# Mutating a minibinder against an N-acetyltransferase

A methionine, the first residue in the chain of the N-acetyltransferase target, marked one end of a site made of loops and a nearby strand. A 75-residue minibinder was modelled against this surface. All structures and binding outcomes here came from computation, and none was measured.

Target sequence: MRAFFLKTDRLGFSTWQTTDINLANSLWGEPAVTKFISANGLFSKEQVHDRLNKEIKSDQQYNVQYWPLFELKTNKHIGCCGLHPYDLDKKTYEIGFHLKSAYWGNGYATEAATAVIRYAFDQLKSKNLFAGHNPKNVASKNLLLKLGFKYSHDEFYEPTGLNHPSYFYK

Starting binder: MKLSPKLRDKVKEAVEVHRDFFKNNPHFKKAEIVVKVDGEFYDLTAFINPETGEVYAVEVENEDGETTIWKVSDQ

Predicted starting complex, target first:
Amino acid sequence: MRAFFLKTDRLGFSTWQTTDINLANSLWGEPAVTKFISANGLFSKEQVHDRLNKEIKSDQQYNVQYWPLFELKTNKHIGCCGLHPYDLDKKTYEIGFHLKSAYWGNGYATEAATAVIRYAFDQLKSKNLFAGHNPKNVASKNLLLKLGFKYSHDEFYEPTGLNHPSYFYK
Amino acid sequence: MKLSPKLRDKVKEAVEVHRDFFKNNPHFKKAEIVVKVDGEFYDLTAFINPETGEVYAVEVENEDGETTIWKVSDQ
């Protein structure tokens, strides 16, 4: 059973460990999950490993990551949701979420993101949140607008090679 | 409520198993763990020293909502 630093009604937030490679593979190795976050829509095993290490390093350096999410009733890993630094001089974090496709359609992304927004403002004293999505990702656009994010500009996102619509939440 | 020897041993085990989580994340100041002893679930809240990452106390809650605190120094 994992330790959780943040909980919602159905979800628990933990931290990535180097021993979580199987969880990372089940998430970022799923093509449906990576469709909109890389140039060819896929992550190799090496890219999954590098992504896990990136999240661990982010936690070590900045005390934030896209935290692994668990369904409390089943203790199953369902994806990740959390924060990366965007502009620390302006106390701005990027929010992001990736769910395994088996868990889509249950309101989990909204539930998780709502808790992370609250955590960012209450605990991290964030002034602003940033989010972006692949221009073809209509579901992420709709979710961000529902959460109260407002469109700002398009920003180049090197991993996809596309300009991603970008939003702020205050 | 009272901590039985079996429950106390399980609480100590949970703290040790999650030692790296606490050491790496003292900024959370506390974390929650669920354990099961003799078919019963207990909610543990581990309190983390923000300077050292060491757990210094655990609040244990049973299924009826009764709580007690185990201090790590108490052995």

At the start, the binder's first helix placed H18 against target M1, R2 and A3, and F21 against target A3 and T15. In the following loop, binder H27 touched target N63, and binder F28 lay on target F5 and T15. The binder's first strand brought E32 to target F4 and K7, I33 to target A3, and V34 to target M1.

Every mutation was in the binder. Each mutant was made from, and compared with, the best design so far, called the parent.

## F28→M

After F28→M, the binder showed a large loss in predicted affinity. The parent's loop phenylalanine had rested on target F5 and T15, whereas the mutant could not be placed reliably on the target. Methionine is hydrophobic but flexible, and probably could not replace a flat ring lying against another aromatic residue.

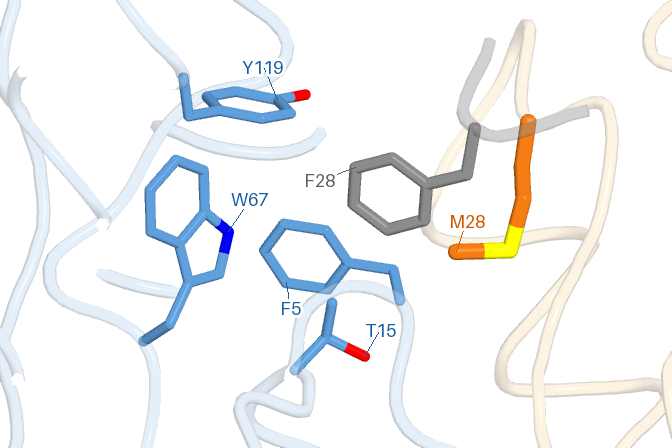
F28→M overlaid on the parent's pose near target F5 and T15, with the old side chain gray, the new one orange and target residues blue. Only one of the repeated predictions is pictured each time, with dashes for its possible hydrogen bonds; only those that persist from model to model count as bonds in the text.

## E32→R/V34→M

The computed binding verdict on E32→R/V34→M was much worse. Binder E32 had formed a salt bridge with target K7 and a backbone hydrogen bond with target F4, while binder V34 had touched target M1. No dependable complex emerged. Arginine may have repelled the lysine, though its effect could not be separated from that of the longer side chain at 34.

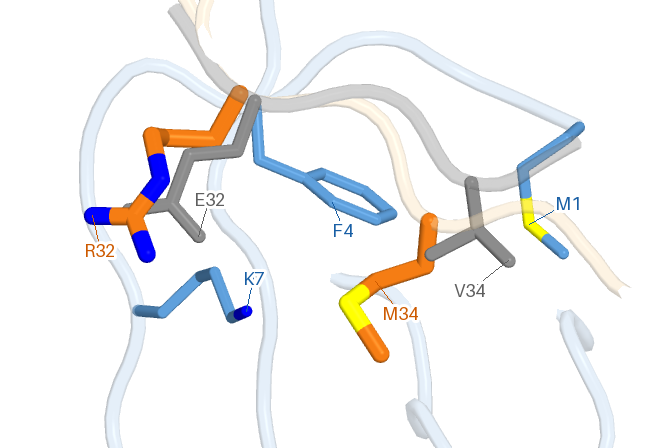
E32→R/V34→M near target M1, F4 and K7.

## I33→L/V34→L

The pair I33→L/V34→L greatly weakened predicted binding. These strand residues had contacted target A3 and M1, respectively, and the mutant's position was uncertain. Both mutations kept hydrophobicity but removed branching at the β-carbon, which favors strands, so altered side-chain shape or strand geometry may have been responsible.

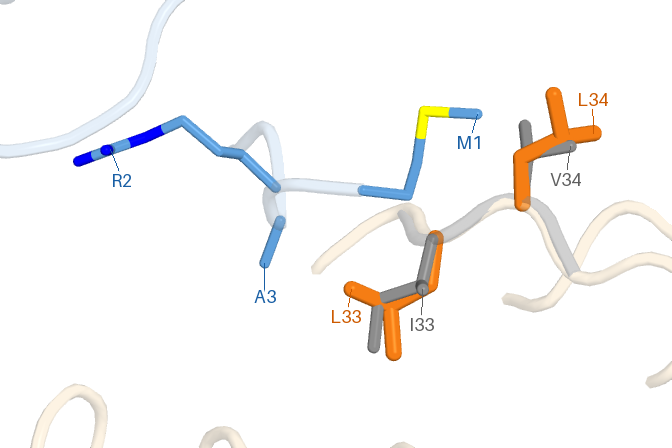
I33→L/V34→L overlaid on the parent's pose near target M1, R2 and A3.

## F21→Y

The predicted effect of F21→Y on affinity was strongly detrimental. The phenylalanine had reached from the binder's helix to target A3 and T15, and with tyrosine there was no trustworthy binding mode. As the residues differ only by a hydroxyl, the site may have lacked room or a hydrogen-bond partner for it.

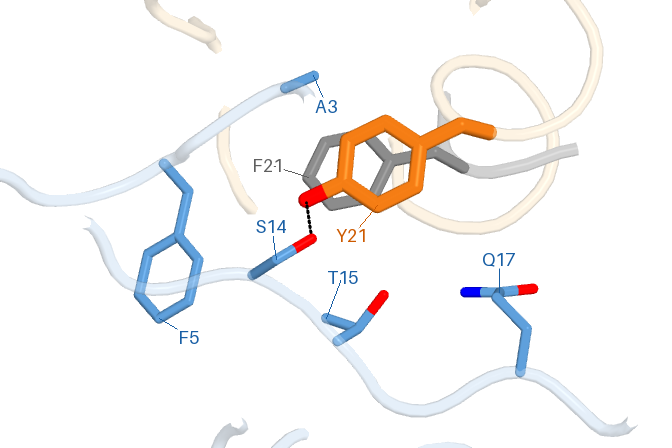
F21→Y among target A3, F5, S14, T15 and Q17.

## I33→K/V34→A

In the I33→K/V34→A mutant, modelled recognition of the target was far poorer. The parent's nonpolar contacts with target A3 and M1 gave way to an unresolved interface. A charge at 33 and a smaller side chain at 34 could each have weakened this hydrophobic patch.

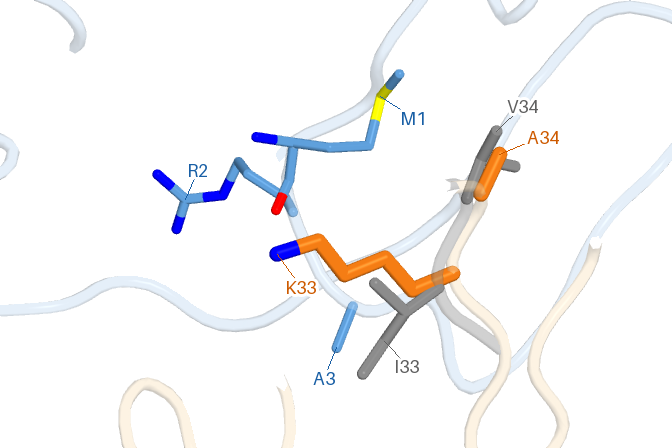
I33→K/V34→A superimposed on the parent's pose beside target M1, R2 and A3.

## A31→V

With A31→V, the binder lost predicted affinity, though less severely than the preceding mutants. The strand alanine had only grazed target A3 and F4, and the valine mutant found no convincing placement. Such faint contacts explained little, but extra bulk may have hindered the close approach of the two backbones.

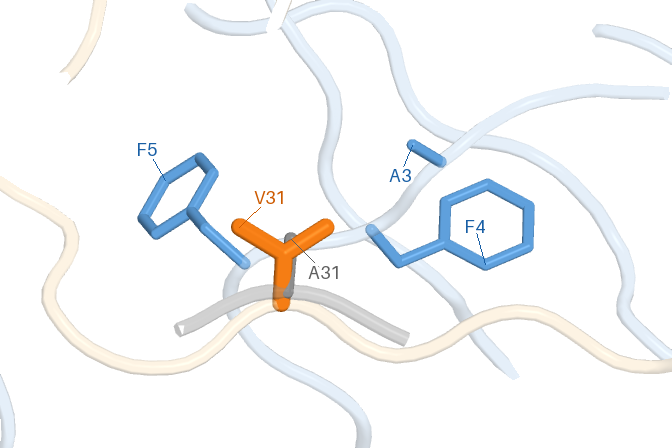
A31→V beside target A3, F4 and F5.

## H18→D

For H18→D, the computed verdict was much weaker binding. The histidine had hydrogen-bonded to the backbone of target M1 and leaned on target R2 and A3. The aspartate mutant had no reliable pose, despite the target's nearby arginine. A carboxylate is costly to bury and cannot donate a hydrogen bond, which may have made it a poor partner for this stretch of backbone.

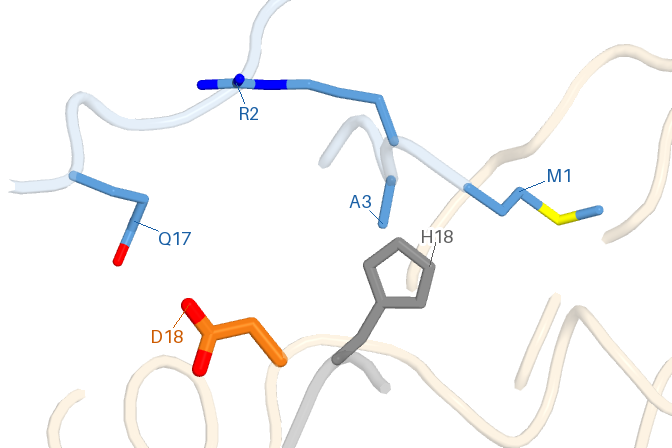
H18→D near target M1, R2, A3 and Q17.

## E32→K

E32→K sharply worsened modelled binding. It replaced the acidic partner of target K7 with another lysine, and the complex was no longer well defined. This charge reversal, made alone, supported the inference that a positive side chain at 32 was repelled by the target.

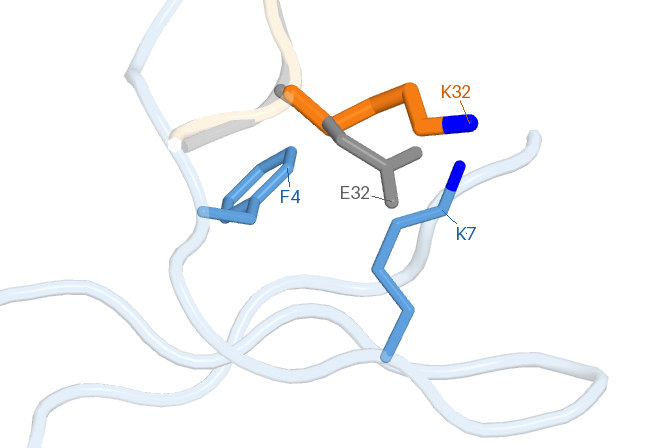
E32→K laid over the parent's pose beside target F4 and K7.

## I33→A

The expected effect of I33→A on affinity was severely unfavorable. Isoleucine had covered target A3, and the trimmed mutant could not be positioned with confidence. A lone methyl group probably left too little hydrophobic surface against such a small target residue.

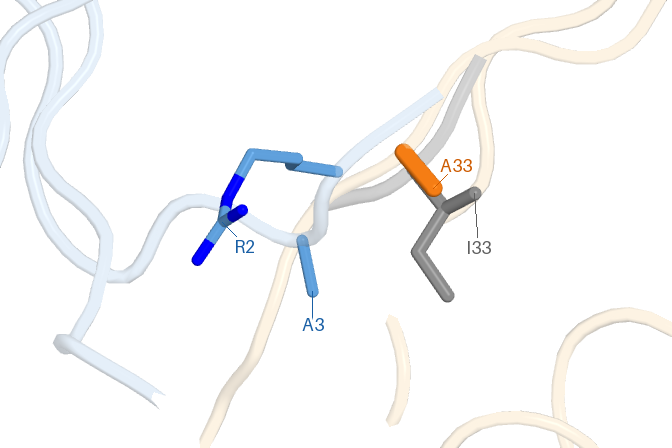
I33→A overlaid on the parent's pose near target R2 and A3.

## F28→L/E32→L

The F28→L/E32→L mutant was predicted to recognize the target far less well. It gave up both the ring that met target F5 and T15 and the charge that paired with target K7, and no credible arrangement was found. Either mutation could have been responsible, although the result echoed the earlier loss of the ring in F28→M.

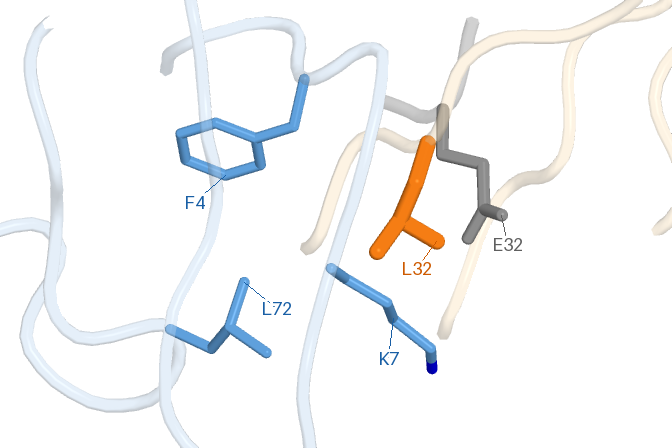
E32→L from this pair, with target F4, K7 and L72.

## H18→N

After H18→N, the binder showed a large gain in predicted affinity and became the new parent. Asparagine kept the hydrogen bond to the backbone of target M1 and the contacts with target R2 and A3, and added a hydrogen bond to the A3 backbone. Target M1 left binder V34 and nestled against binder E13, A14 and I33.

A neutral amide can both donate and accept hydrogen bonds, which plausibly suited exposed backbone better than histidine's bulkier ring or aspartate's charge. Securing that backbone may also have helped seat the methionine between the binder's helix and strand.

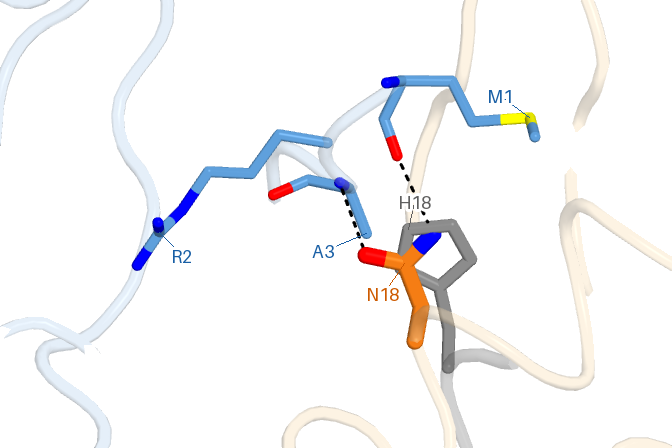
H18→N beside target M1, R2 and A3.

## N18→H/N49→D

Computed binding for N18→H/N49→D was much worse, and the N18 parent was kept. Restoring histidine removed the hydrogen bond to target A3, and binder E13, A14 and I33 lost touch with target M1. Binder loop position 49 made no persistent target contact in either form. The reversal at 18 was therefore the likelier cause, though N49→D was not tested alone.

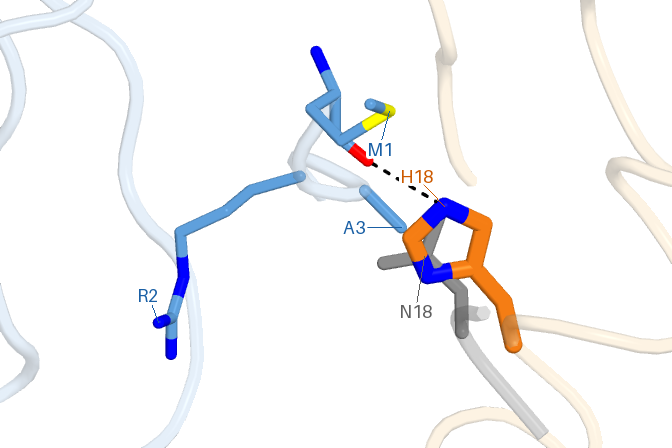
N18→H from this pair, with target M1, R2 and A3.

## H27→R

H27→R improved predicted binding and was carried forward. Like histidine, the arginine in this binder loop touched target N63, but it also formed a salt bridge with D59 on a target helix. Its length and positive charge probably brought that acid within reach. Elsewhere, binder D43 gained a salt bridge with target K7, and binder F28 lost contact with target T15.

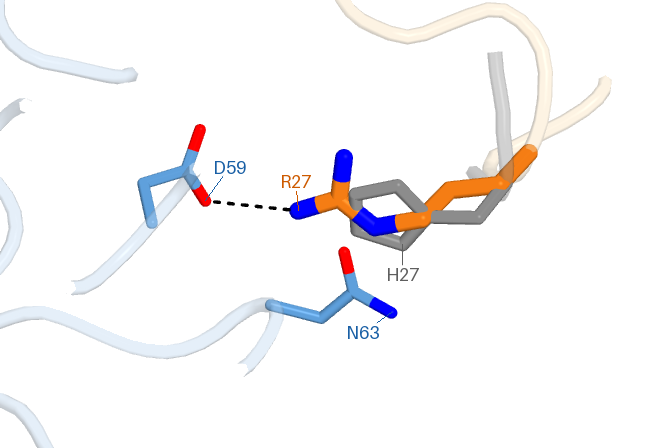
H27→R with target D59 and N63.

## F21→S

The modelled effect of F21→S on affinity was heavily detrimental. In this parent the ring spanned target A3, S14 and T15, while the serine mutant had no settled place on the target. Taken with F21→Y, this suggested a snug site that needed the bulk of a ring but did not accommodate an added hydroxyl.

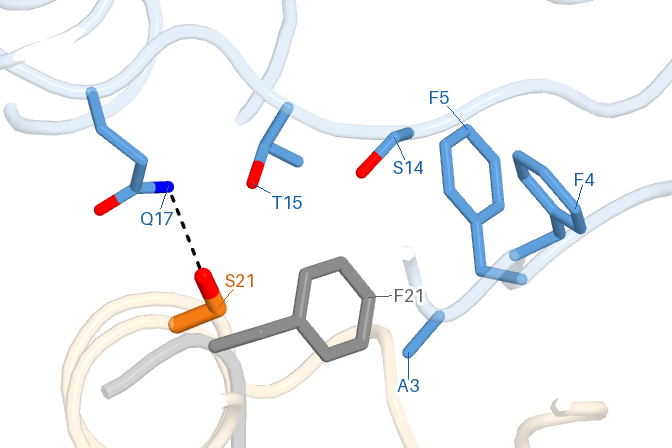
F21→S among target A3, F4, F5, S14, T15 and Q17.

## I33→F

In the I33→F mutant, predicted recognition was poorer. Isoleucine had contacted target M1 and A3, whereas phenylalanine touched R2 and A3. Binder F22 also lost its contact with target A3. The larger ring seemed to fit the space differently, at the expense of the methionine contact, so hydrophobicity alone was apparently insufficient at 33.

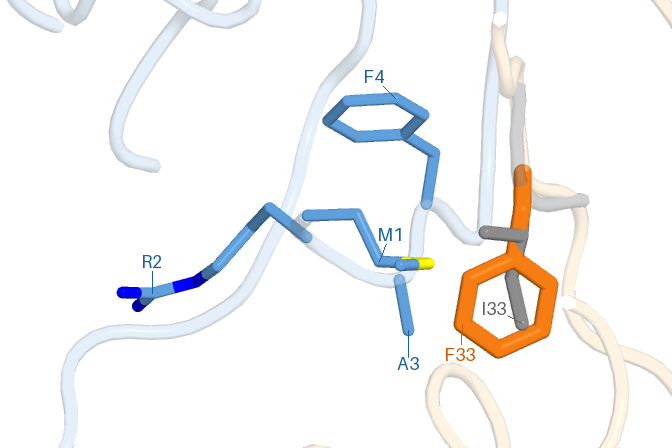
I33→F near target M1, R2, A3 and F4.

## F22→L

Following F22→L, computed affinity fell far below the parent's. The helix phenylalanine had touched target A3, and leucine made no lasting contact with the target. That small change did not readily explain so large a loss. The ring may also have supported the binder's own packing behind the interface.

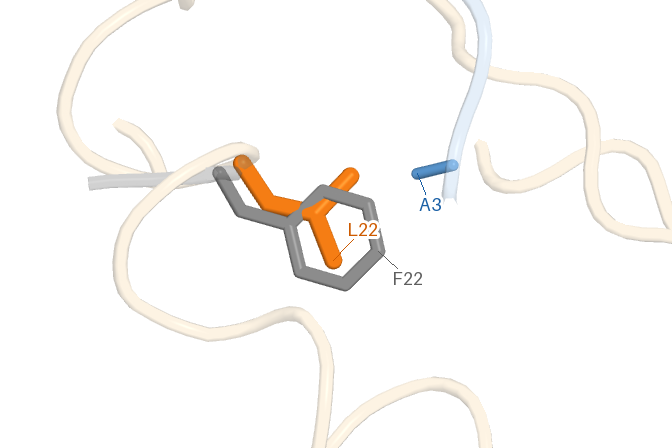
F22→L near target A3.

## K10→L/E32→I

The predicted verdict on K10→L/E32→I was improved binding, and this mutant became the parent. In the binder's helix, L10 contacted target M1 as lysine had, but offered a fully nonpolar side chain. Binder I32 gave up the salt bridge to target K7, yet still lay against that lysine and kept the backbone hydrogen bond with target F4. Binder F22 no longer touched target A3.

Leucine may have suited the methionine better, and β-branched isoleucine may have steadied the strand, but neither was tested alone. The salt bridge from 32 was dispensable in this background, perhaps because binder D43 also paired with target K7.

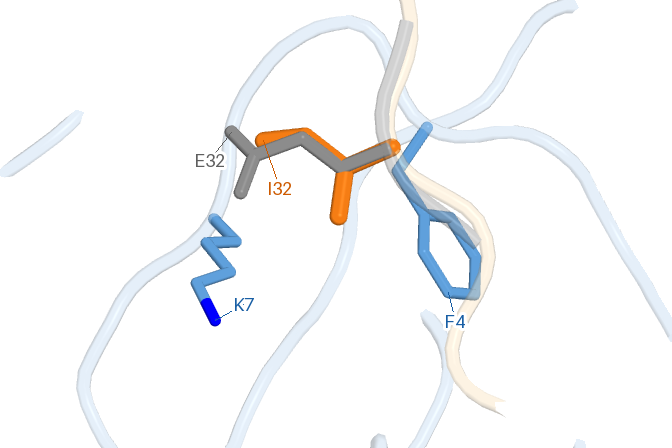
E32→I from this pair, with target F4 and K7.

## F28→L/V34→L

F28→L/V34→L markedly worsened modelled binding, and the parent was retained. Position 28 still touched target F5, and position 34 still touched target L72, its partner in this parent. Binder R27 gained a hydrogen bond to target N63, while binder F41 lost contact with target K73. These modest shifts did not clearly account for the drop. A poorer fit of either leucine was possible.

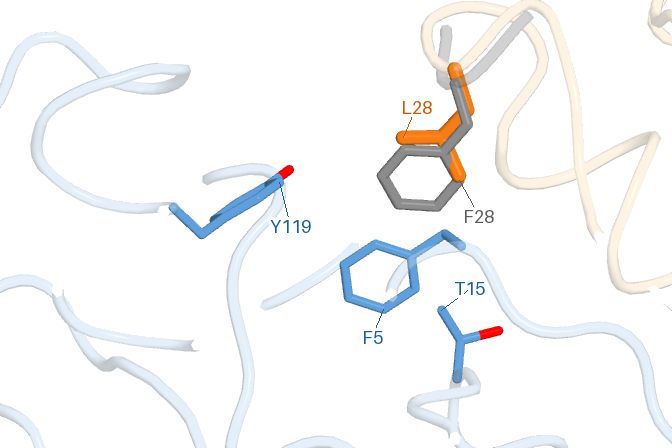
F28→L from this pair, with target F5, T15 and Y119.

## The resulting design

The best design carried K10→L, H18→N, H27→R and E32→I. Its interface was modelled with confidence, and its predicted binding was far better than that of the starting binder.

Final binder: MKLSPKLRDLVKEAVEVNRDFFKNNPRFKKAIIVVKVDGEFYDLTAFINPETGEVYAVEVENEDGETTIWKVSDQ

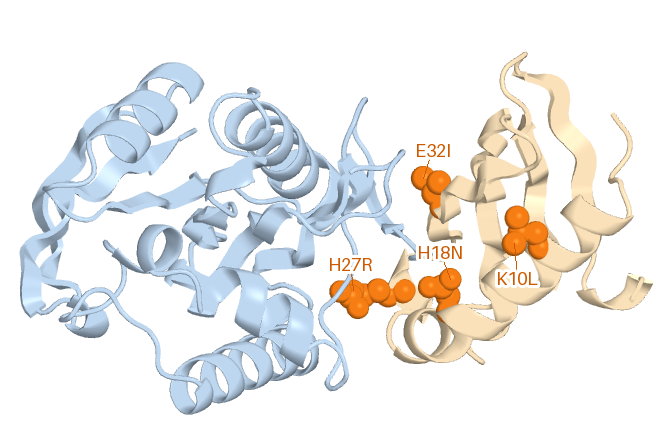
The whole final complex, with the target pale blue, the binder pale orange and side chains that differ from the start shown as orange spheres.

## What the predictions favored at this site

The predictions favored a close fit around the target's first few residues. Asparagine was the preferred residue at binder 18, where its neutral amide bonded to the backbone of target M1 and A3. Binder L10, E13, A14, I33 and V35 surrounded target M1. Isoleucine suited 33 better than alanine or phenylalanine, and alanine suited 31 better than valine.

Phenylalanine was favored at binder 21, over target A3, S14 and T15, at 28 against target F5, and at 22 despite its lack of a final target contact. Binder 32 held target F4 through its backbone, and isoleucine served there in combination with L10. At the edges, arginine at binder 27 paired with target D59, binder D43 paired with target K7, and binder N25 hydrogen-bonded to target T15. Binder V34 and F41 met target L72 and K73, respectively. Every mutant that replaced V34 fared worse, though always alongside another mutation.

The predictions argued against an acid at binder 18, a positive charge at 32 facing target K7, an added hydroxyl at 21, and smaller replacements for the rings at 21, 22 and 28.